# Side-chain swaps in a minibinder against ribosomal protein L23

The target was 50S ribosomal protein L23 from an unclassified Borrelia.

Target sequence: MKAYDIMISPVLTEKTNVQREGINVYAFRVKKQANKKDVSAAVKELFNVVPLSCNVLNVKSRNKVVVSKKGYPIGKGKTSSWKKAYIYLRKEDRIDIF

Starting binder: DDYEVIIDVDEDDDIYVEVRKASGEKKNKKEFLKALRIAARILKVIEKEGLVDEVIEALRKGDPLLFKLPQ

Predicted starting complex, target first:
Amino acid sequence: MKAYDIMISPVLTEKTNVQREGINVYAFRVKKQANKKDVSAAVKELFNVVPLSCNVLNVKSRNKVVVSKKGYPIGKGKTSSWKKAYIYLRKEDRIDIF
Amino acid sequence: DDYEVIIDVDEDDDIYVEVRKASGEKKNKKEFLKALRIAARILKVIEKEGLVDEVIEALRKGDPLLFKLPQ
């Protein structure tokens, strides 16, 4: 399973904006079949950082929309369950997409 | 190539943004990271412009998004 098949999209949450005890926290949507080890390996490969830890949990999608680049909605997807991963890094490490 | 933006909200009111090519063409690592950076920038705009609640409400109602997505 390729690292970019495991990592799907970034997540915005108010809970990940808090940095404490020298830790950076990032959140991602990941493939449902991925476990903590899969996520950690994907982060190492994609972003060249070694996480302190990774936690995964299942969440239920409430609402989904697909939009064009222009911002117009082009469809409404079905709600489903997703897996969310929290990635804990040292303060000096960061995921360089933000 | 045109990109699609998929915006999703979960029960915790977390906002997910996925950017992918409209063609559905699978990519390599380079193209994946490019799309991921665009998605992260969209989330950053939503956060910095104070649009979190507006996005969540629009998605719950099925309303159009009222702000322009970054290019």

All structures and binding effects here were computed, not measured.

## p.Glu4Tyr and p.Leu66Ser

With p.Glu4Tyr and p.Leu66Ser, predicted affinity was higher, and this candidate became the best design so far. On the binder's first strand, Glu4 had touched target Val66 and Ile74; tyrosine kept only Val66. Binder loop position 66 made no lasting contact either way. On the second strand, binder Val17 gained hydrogen bonds with target Ser9 and Pro10, which may have helped, though neither swap could be credited alone.

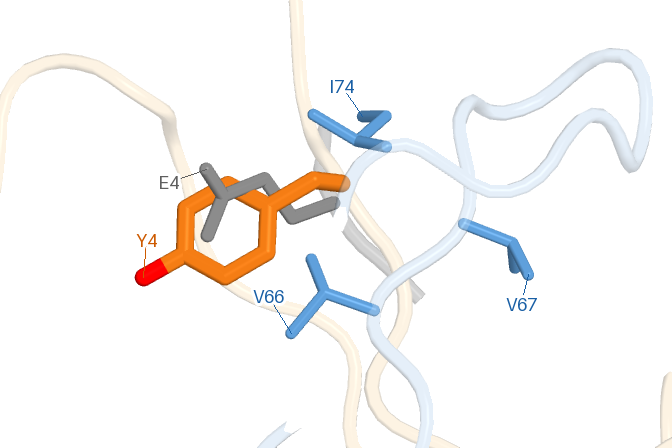
Binder p.Glu4Tyr near target Val66, Val67 and Ile74, with the old side chain gray, the new one orange and target residues blue. Each close-up shows one of several predicted models, with close polar atoms joined by dashes; only those that persist from model to model count as bonds in the text.

## p.Asp8Glu and p.Phe32Thr

Swapping in p.Asp8Glu and p.Phe32Thr left predicted binding essentially unchanged, and neither was kept. The longer first-strand acid retained its salt bridge to target Arg29 but hydrogen-bonded to target Trp82 instead of Ser61. On the first helix, the small threonine reached target Tyr4 but lost phenylalanine's contacts with Met7 and Leu46. A gain and a loss may have cancelled.

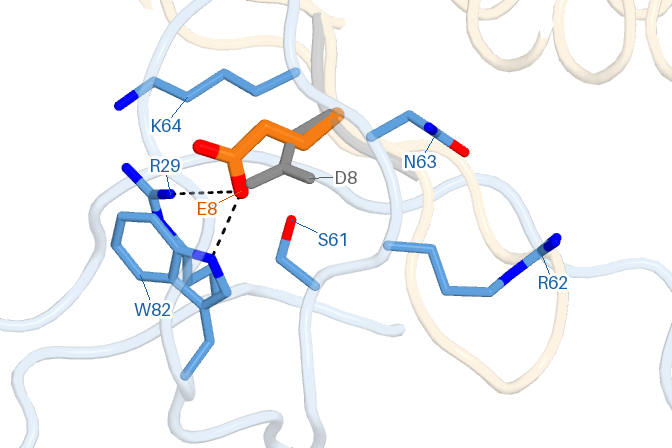
Binder p.Asp8Glu with target Arg29, Ser61, Lys64 and Trp82.

## p.Val5Leu and p.Phe32Tyr

The candidate carrying p.Val5Leu and p.Phe32Tyr was predicted to bind about as well, and was set aside. Binder position 5 paired with target Val67 through its backbone, which leucine preserved. Binder Tyr32 retained the contacts with target Tyr4, Met7 and Leu46 and added a hydrogen bond to the Met7 backbone, without evident benefit.

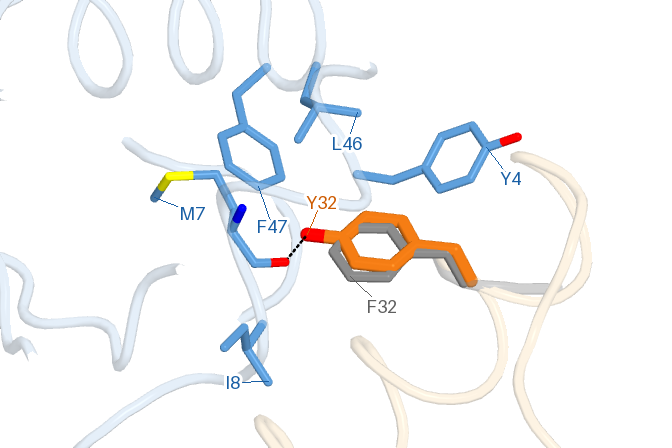
Binder p.Phe32Tyr beside target Tyr4, Met7 and Leu46.

## p.Val9Ile, p.Ala39Gly and p.Leu69Asn

Together, p.Val9Ile, p.Ala39Gly and p.Leu69Asn gave a poorer predicted binder, which was dropped. Binder Ile9 touched target Arg62 but lacked valine's backbone bonds to Arg62 and Asn63. Helical Gly39 scarcely reached target Pro10, where alanine had rested, and loop residue Asn69 lost leucine's contacts with target Lys69 and Gly71. The binder shifted and its Val5 came unpaired from target Val67, suggesting weakened strand pairing as a cause.

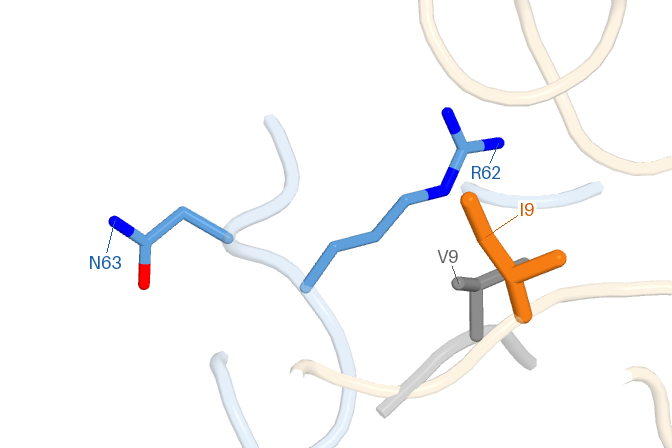
Binder p.Val9Ile next to target Arg62 and Asn63.

## p.Asp8Glu, p.Tyr16Ile and p.Glu47Asp

Predicted binding improved with p.Asp8Glu, p.Tyr16Ile and p.Glu47Asp, making this the best design so far. Binder Glu8 preserved aspartate's contacts with target Arg29, Ser61 and Lys64. On the second strand, Ile16 still met target Val11 and Arg29 but exchanged Ser9 for Trp82, a plausible partner for a hydrophobic side chain. Helical Asp47 stayed against target Leu12. These modest changes did not single out a cause.

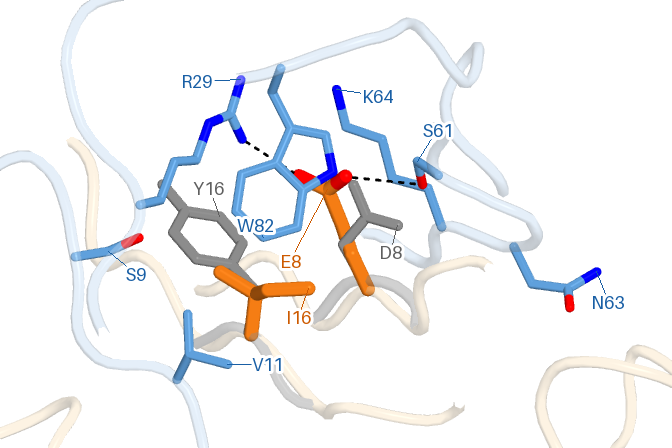
Binder p.Asp8Glu and p.Tyr16Ile among target Ser9, Val11, Arg29, Ser61, Lys64 and Trp82.

## p.Tyr4Arg, p.Arg37Asn and p.Leu43Asn

After p.Tyr4Arg, p.Arg37Asn and p.Leu43Asn, predicted affinity was lower, so all were discarded. Binder Arg4 only grazed target Val66, and helical Asn37 replaced arginine's packing against target Ile97 with a hydrogen bond to its backbone. Binder Leu43 had covered target Pro10, Val11 and Leu12, whereas asparagine reached only Leu12. Polar side chains probably suited these nonpolar surfaces poorly.

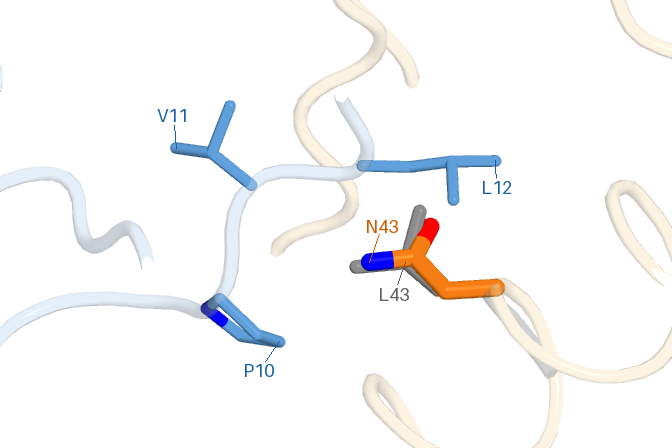
Binder p.Leu43Asn facing target Pro10, Val11 and Leu12.

## p.Phe32Leu and p.Leu43Met

The pair p.Phe32Leu and p.Leu43Met made little difference to predicted binding and was not retained. Binder Leu32 still met target Tyr4, Met7 and Leu46, while Met43 covered the same target stretch as leucine, Pro10 to Leu12, and also reached Phe98. Both helix positions seemed to accept another sizeable hydrophobic residue.

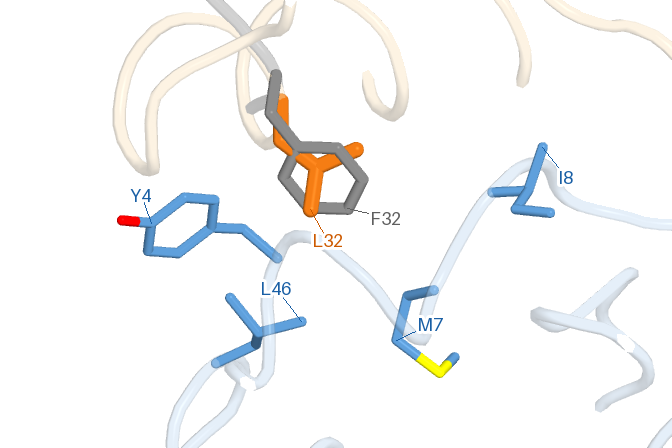
Binder p.Phe32Leu near target Tyr4, Met7 and Leu46.

## p.Glu11Asp and p.Glu18Tyr

Introducing p.Glu11Asp and p.Glu18Tyr reduced predicted binding, and the candidate went no further. In the loop between the binder's strands, the shorter Asp11 kept its backbone pairing with target Lys60 but lost glutamate's additional hydrogen bond there and its packing against Val59 and Lys60. Second-strand Tyr18 hydrogen-bonded to target Lys64 but, being uncharged, gave up the salt bridge to Arg29. Either loss could have mattered.

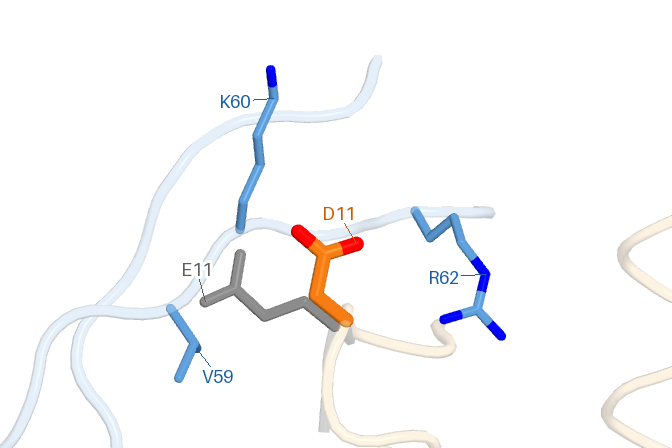
Binder p.Glu11Asp alongside target Val59, Lys60 and Arg62.

## p.Ile7Glu and p.Phe32Tyr

Predicted affinity was far lower with p.Ile7Glu and p.Phe32Tyr, and both were rejected. Binder Ile7 had paired with the backbone of target Val65 and leaned on Val67. Glutamate instead formed a salt bridge with target Arg29 and touched Lys64, while binder Val5 lost its pairing with target Val67. Binder Tyr32 made the same contacts as when it was tolerated earlier, so the likelier cause was the new charge pulling the strand out of alignment.

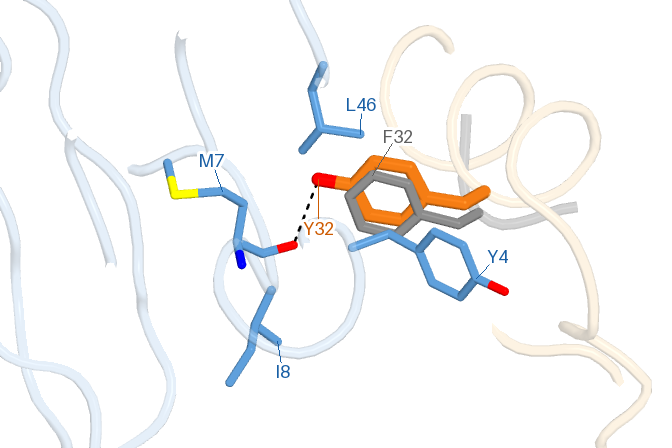
Binder p.Phe32Tyr with target Tyr4, Met7 and Leu46.

## p.Ala40Phe and p.Asp47Gly

Combining p.Ala40Phe with p.Asp47Gly gave a comparable predicted binder, which was not adopted. On the first helix, Ala40 had touched target Ile97 and Phe98; the bulky ring kept Phe98, lost Ile97 and reached Pro10, Tyr26, Phe28 and Asp96. Binder Gly47, lacking a side chain, nearly lost touch with target Leu12, possibly offsetting any gain.

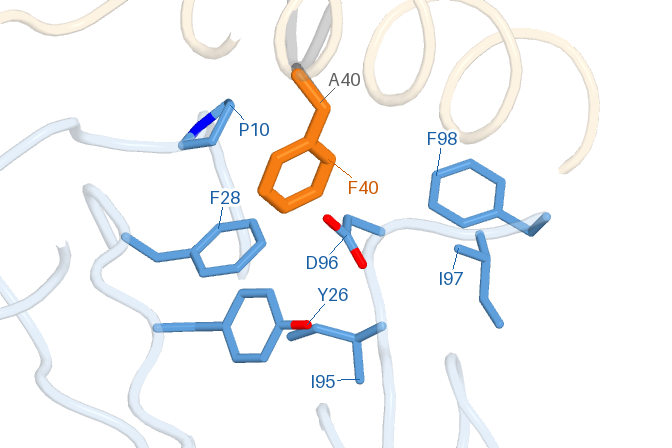
Binder p.Ala40Phe amid target Pro10, Tyr26, Phe28, Asp96, Ile97 and Phe98.

## p.Tyr4Leu and p.Lys29Arg

Predicted binding held roughly steady under p.Tyr4Leu and p.Lys29Arg, so neither was carried forward. Binder Leu4 lay against target Val66 as tyrosine had, suggesting that a ring was unnecessary. On the first helix, binder Arg29 kept lysine's contact with target Tyr4 and added a salt bridge to target Glu45. Such bridges often contribute little when exposed to water.

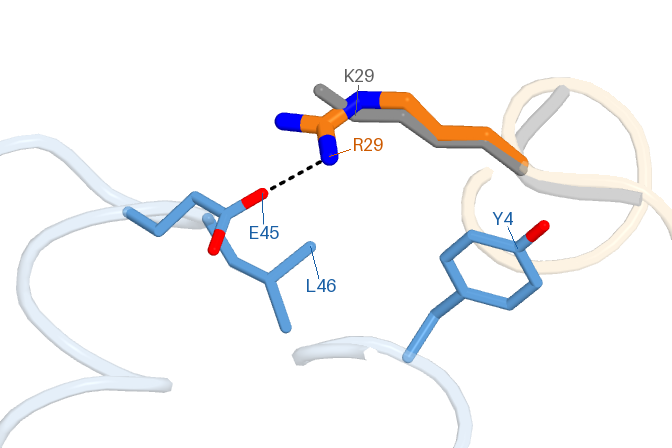
Binder p.Lys29Arg near target Tyr4, Glu45 and Leu46.

## p.Ala40Val and p.Leu59Val

With p.Ala40Val and p.Leu59Val, predicted affinity was about the same, and the best design so far stood. Binder Val40 added target Pro10 to alanine's contacts with Ile97 and Phe98. On the second helix, Val59 touched target Asn63 and Val65 just as leucine had. Both sites appeared tolerant of modest changes in hydrophobic bulk.

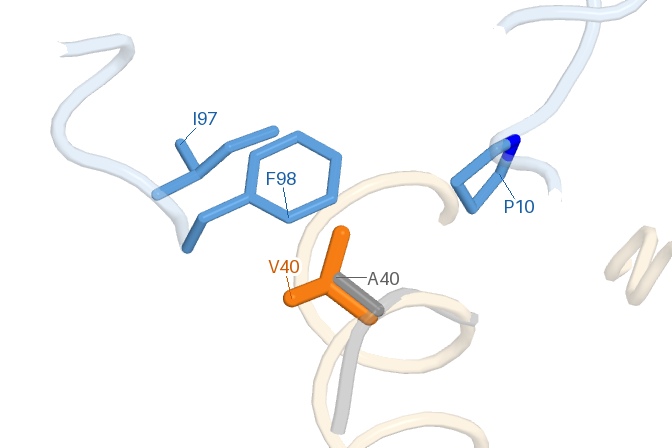
Binder p.Ala40Val beside target Pro10, Ile97 and Phe98.

## p.Glu11Thr and p.Pro64Leu

The swaps p.Glu11Thr and p.Pro64Leu produced a poorer predicted binder and were abandoned. Binder Thr11 still paired with and touched target Lys60, but lost Val59 and the extra hydrogen bond to the Lys60 backbone. Binder loop position 64 remained marginal, brushing target Ile74 instead of Pro73. As with aspartate, a shorter residue 11 may have lacked reach, although removing proline could also have loosened its own loop.

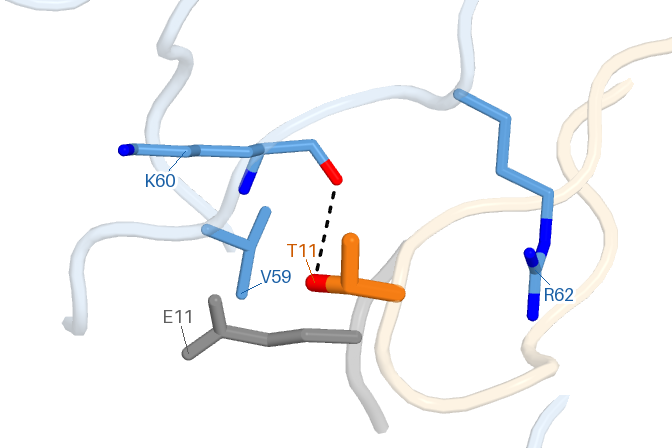
Binder p.Glu11Thr with target Val59, Lys60 and Arg62.

## p.Val5Trp, p.Val17Leu and p.Lys29Met

A candidate with p.Val5Trp, p.Val17Leu and p.Lys29Met had lower predicted affinity and was dropped. Binder Trp5 kept its backbone pairing with target Val67 and added packing there. Second-strand Leu17 paired with target Pro10, which valine had only skimmed, and Met29 reached target Leu46 as well as Tyr4. These gains did not explain the decline. Elsewhere, binder Ile7 lost target Val67 and binder Lys26 lost its salt bridge to target Asp5, which may have contributed.

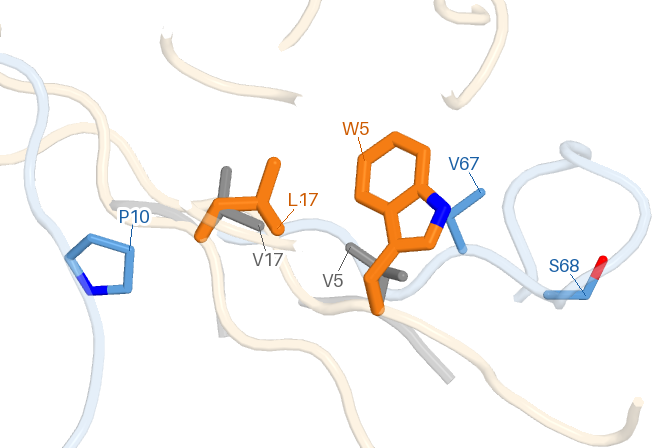
Binder p.Val5Trp and p.Val17Leu with target Pro10, Val67 and Ser68.

## p.Ile16Tyr and p.Asp47Lys

Making p.Ile16Tyr and p.Asp47Lys improved predicted binding, and this candidate became the best design so far. The restored binder Tyr16 traded target Trp82 for Ser9 while keeping Val11 and Arg29, and binder Val17 regained its hydrogen bond to target Ser9. Binder Lys47 touched target Leu12, as aspartate had, and its longer hydrocarbon stem might have suited leucine better. Since candidates had improved with position 16 changing in either direction, tyrosine could not simply be credited.

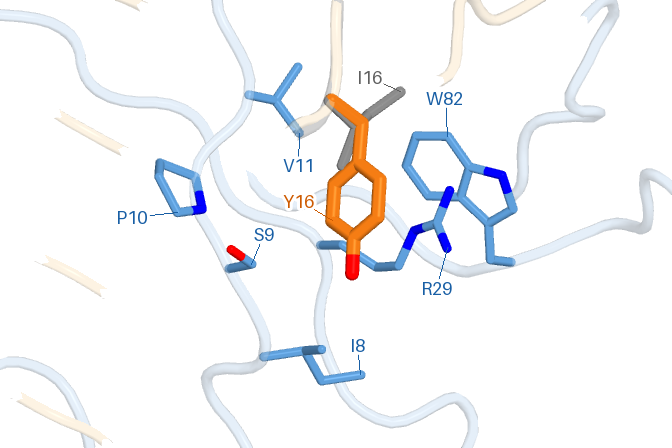
Binder p.Ile16Tyr among target Ser9, Val11, Arg29 and Trp82.

## p.Asn28Leu, p.Arg60Lys and p.Leu69Met

Predicted binding was sharply reduced by p.Asn28Leu, p.Arg60Lys and p.Leu69Met, and none was kept. Binder loop position 28 lost its faint contact with target Tyr4. On the second helix, Lys60 brought a positive charge close to target Arg62, which arginine had only grazed. Binder Met69 extended leucine's contact with target Gly71 to Val67, Lys69 and Lys70. Repulsion and the lost salt bridge between binder Lys26 and target Asp5 may have hurt, but did not clearly explain so large a drop.

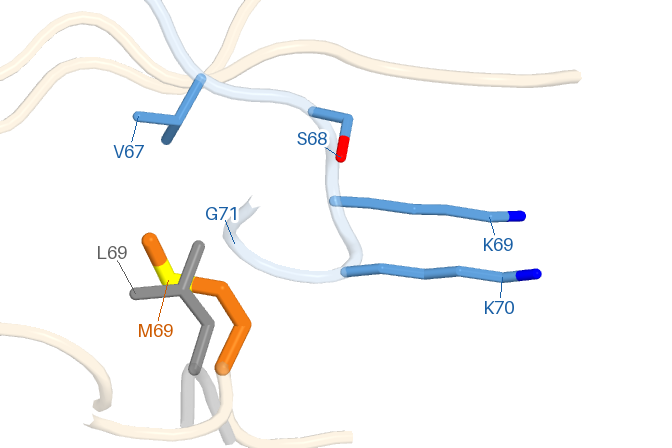
Binder p.Leu69Met along target residues Val67 to Gly71.

## p.Glu8Ser and p.Asp10Pro

The candidate with p.Glu8Ser and p.Asp10Pro was a much poorer predicted binder and was rejected. Binder Ser8 lost the salt bridge to target Arg29 and the hydrogen bond to Ser61. Binder Pro10 touched target Val59 and Arg62, but forfeited the salt bridge to Lys84 and the backbone hydrogen bond to Arg62; proline has neither a charge nor a backbone NH. Neighbouring binder Val9 and Glu11 also lost backbone bonds to the target, suggesting damage to both charge and strand pairing.

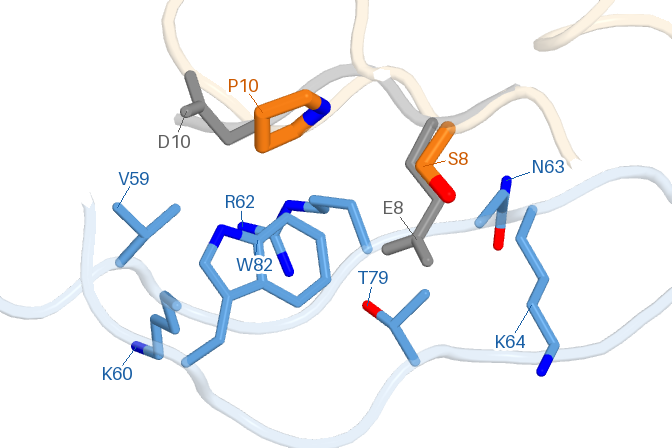
Binder p.Glu8Ser and p.Asp10Pro near target Val59, Lys60, Arg62, Lys64 and Trp82.

## The overall best design

The best design came from the p.Ile16Tyr and p.Asp47Lys candidate. Relative to the start, it carried p.Glu4Tyr, p.Asp8Glu, p.Glu47Lys and p.Leu66Ser. Its predicted affinity was far higher, and its interface was modelled with confidence.

Final binder: DDYYVIIEVDEDDDIYVEVRKASGEKKNKKEFLKALRIAARILKVIKKEGLVDEVIEALRKGDPLSFKLPQ

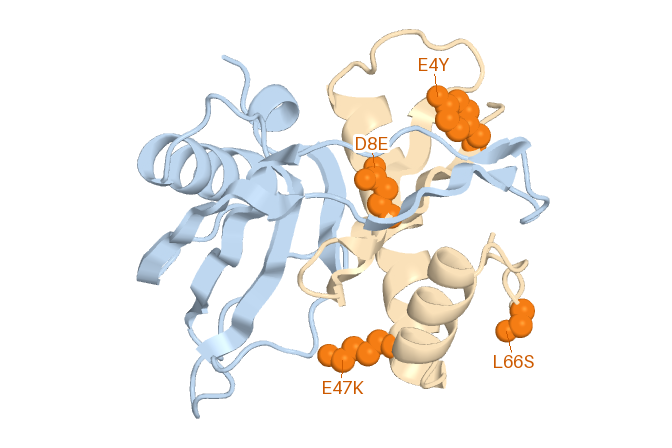
The final complex, with the target pale blue, the binder pale orange and side chains that differ from the start as orange spheres.

## What this target wants from a binder

The predictions favored intact backbone pairing: binder positions 5, 7, 9 and 11 along target Lys60 to Val67, and binder positions 15 and 17 against target Leu12 and Pro10. They favored acids at binder positions 8 and 10 facing target Arg29 and Lys84, and a full-length glutamate at 11. Binder Asp12 and Asp14 also bridged to target Lys84 but were never varied.

On the binder's first helix, the favored designs placed hydrophobic residues at 32, 36, 40 and 43, over a target surface including Met7, Pro10, Leu12, Leu46, Ile97 and Phe98. Extra bulk at 40 brought no clear gain. Tyrosine or leucine served at binder position 4, and tyrosine or isoleucine at 16.

Because swaps came in groups, the warnings remain inferences. The predictions argued against a charge at binder position 7, proline at 10, shorter residues at 11, a small polar residue at 43, and added contacts that came at the expense of strand pairing.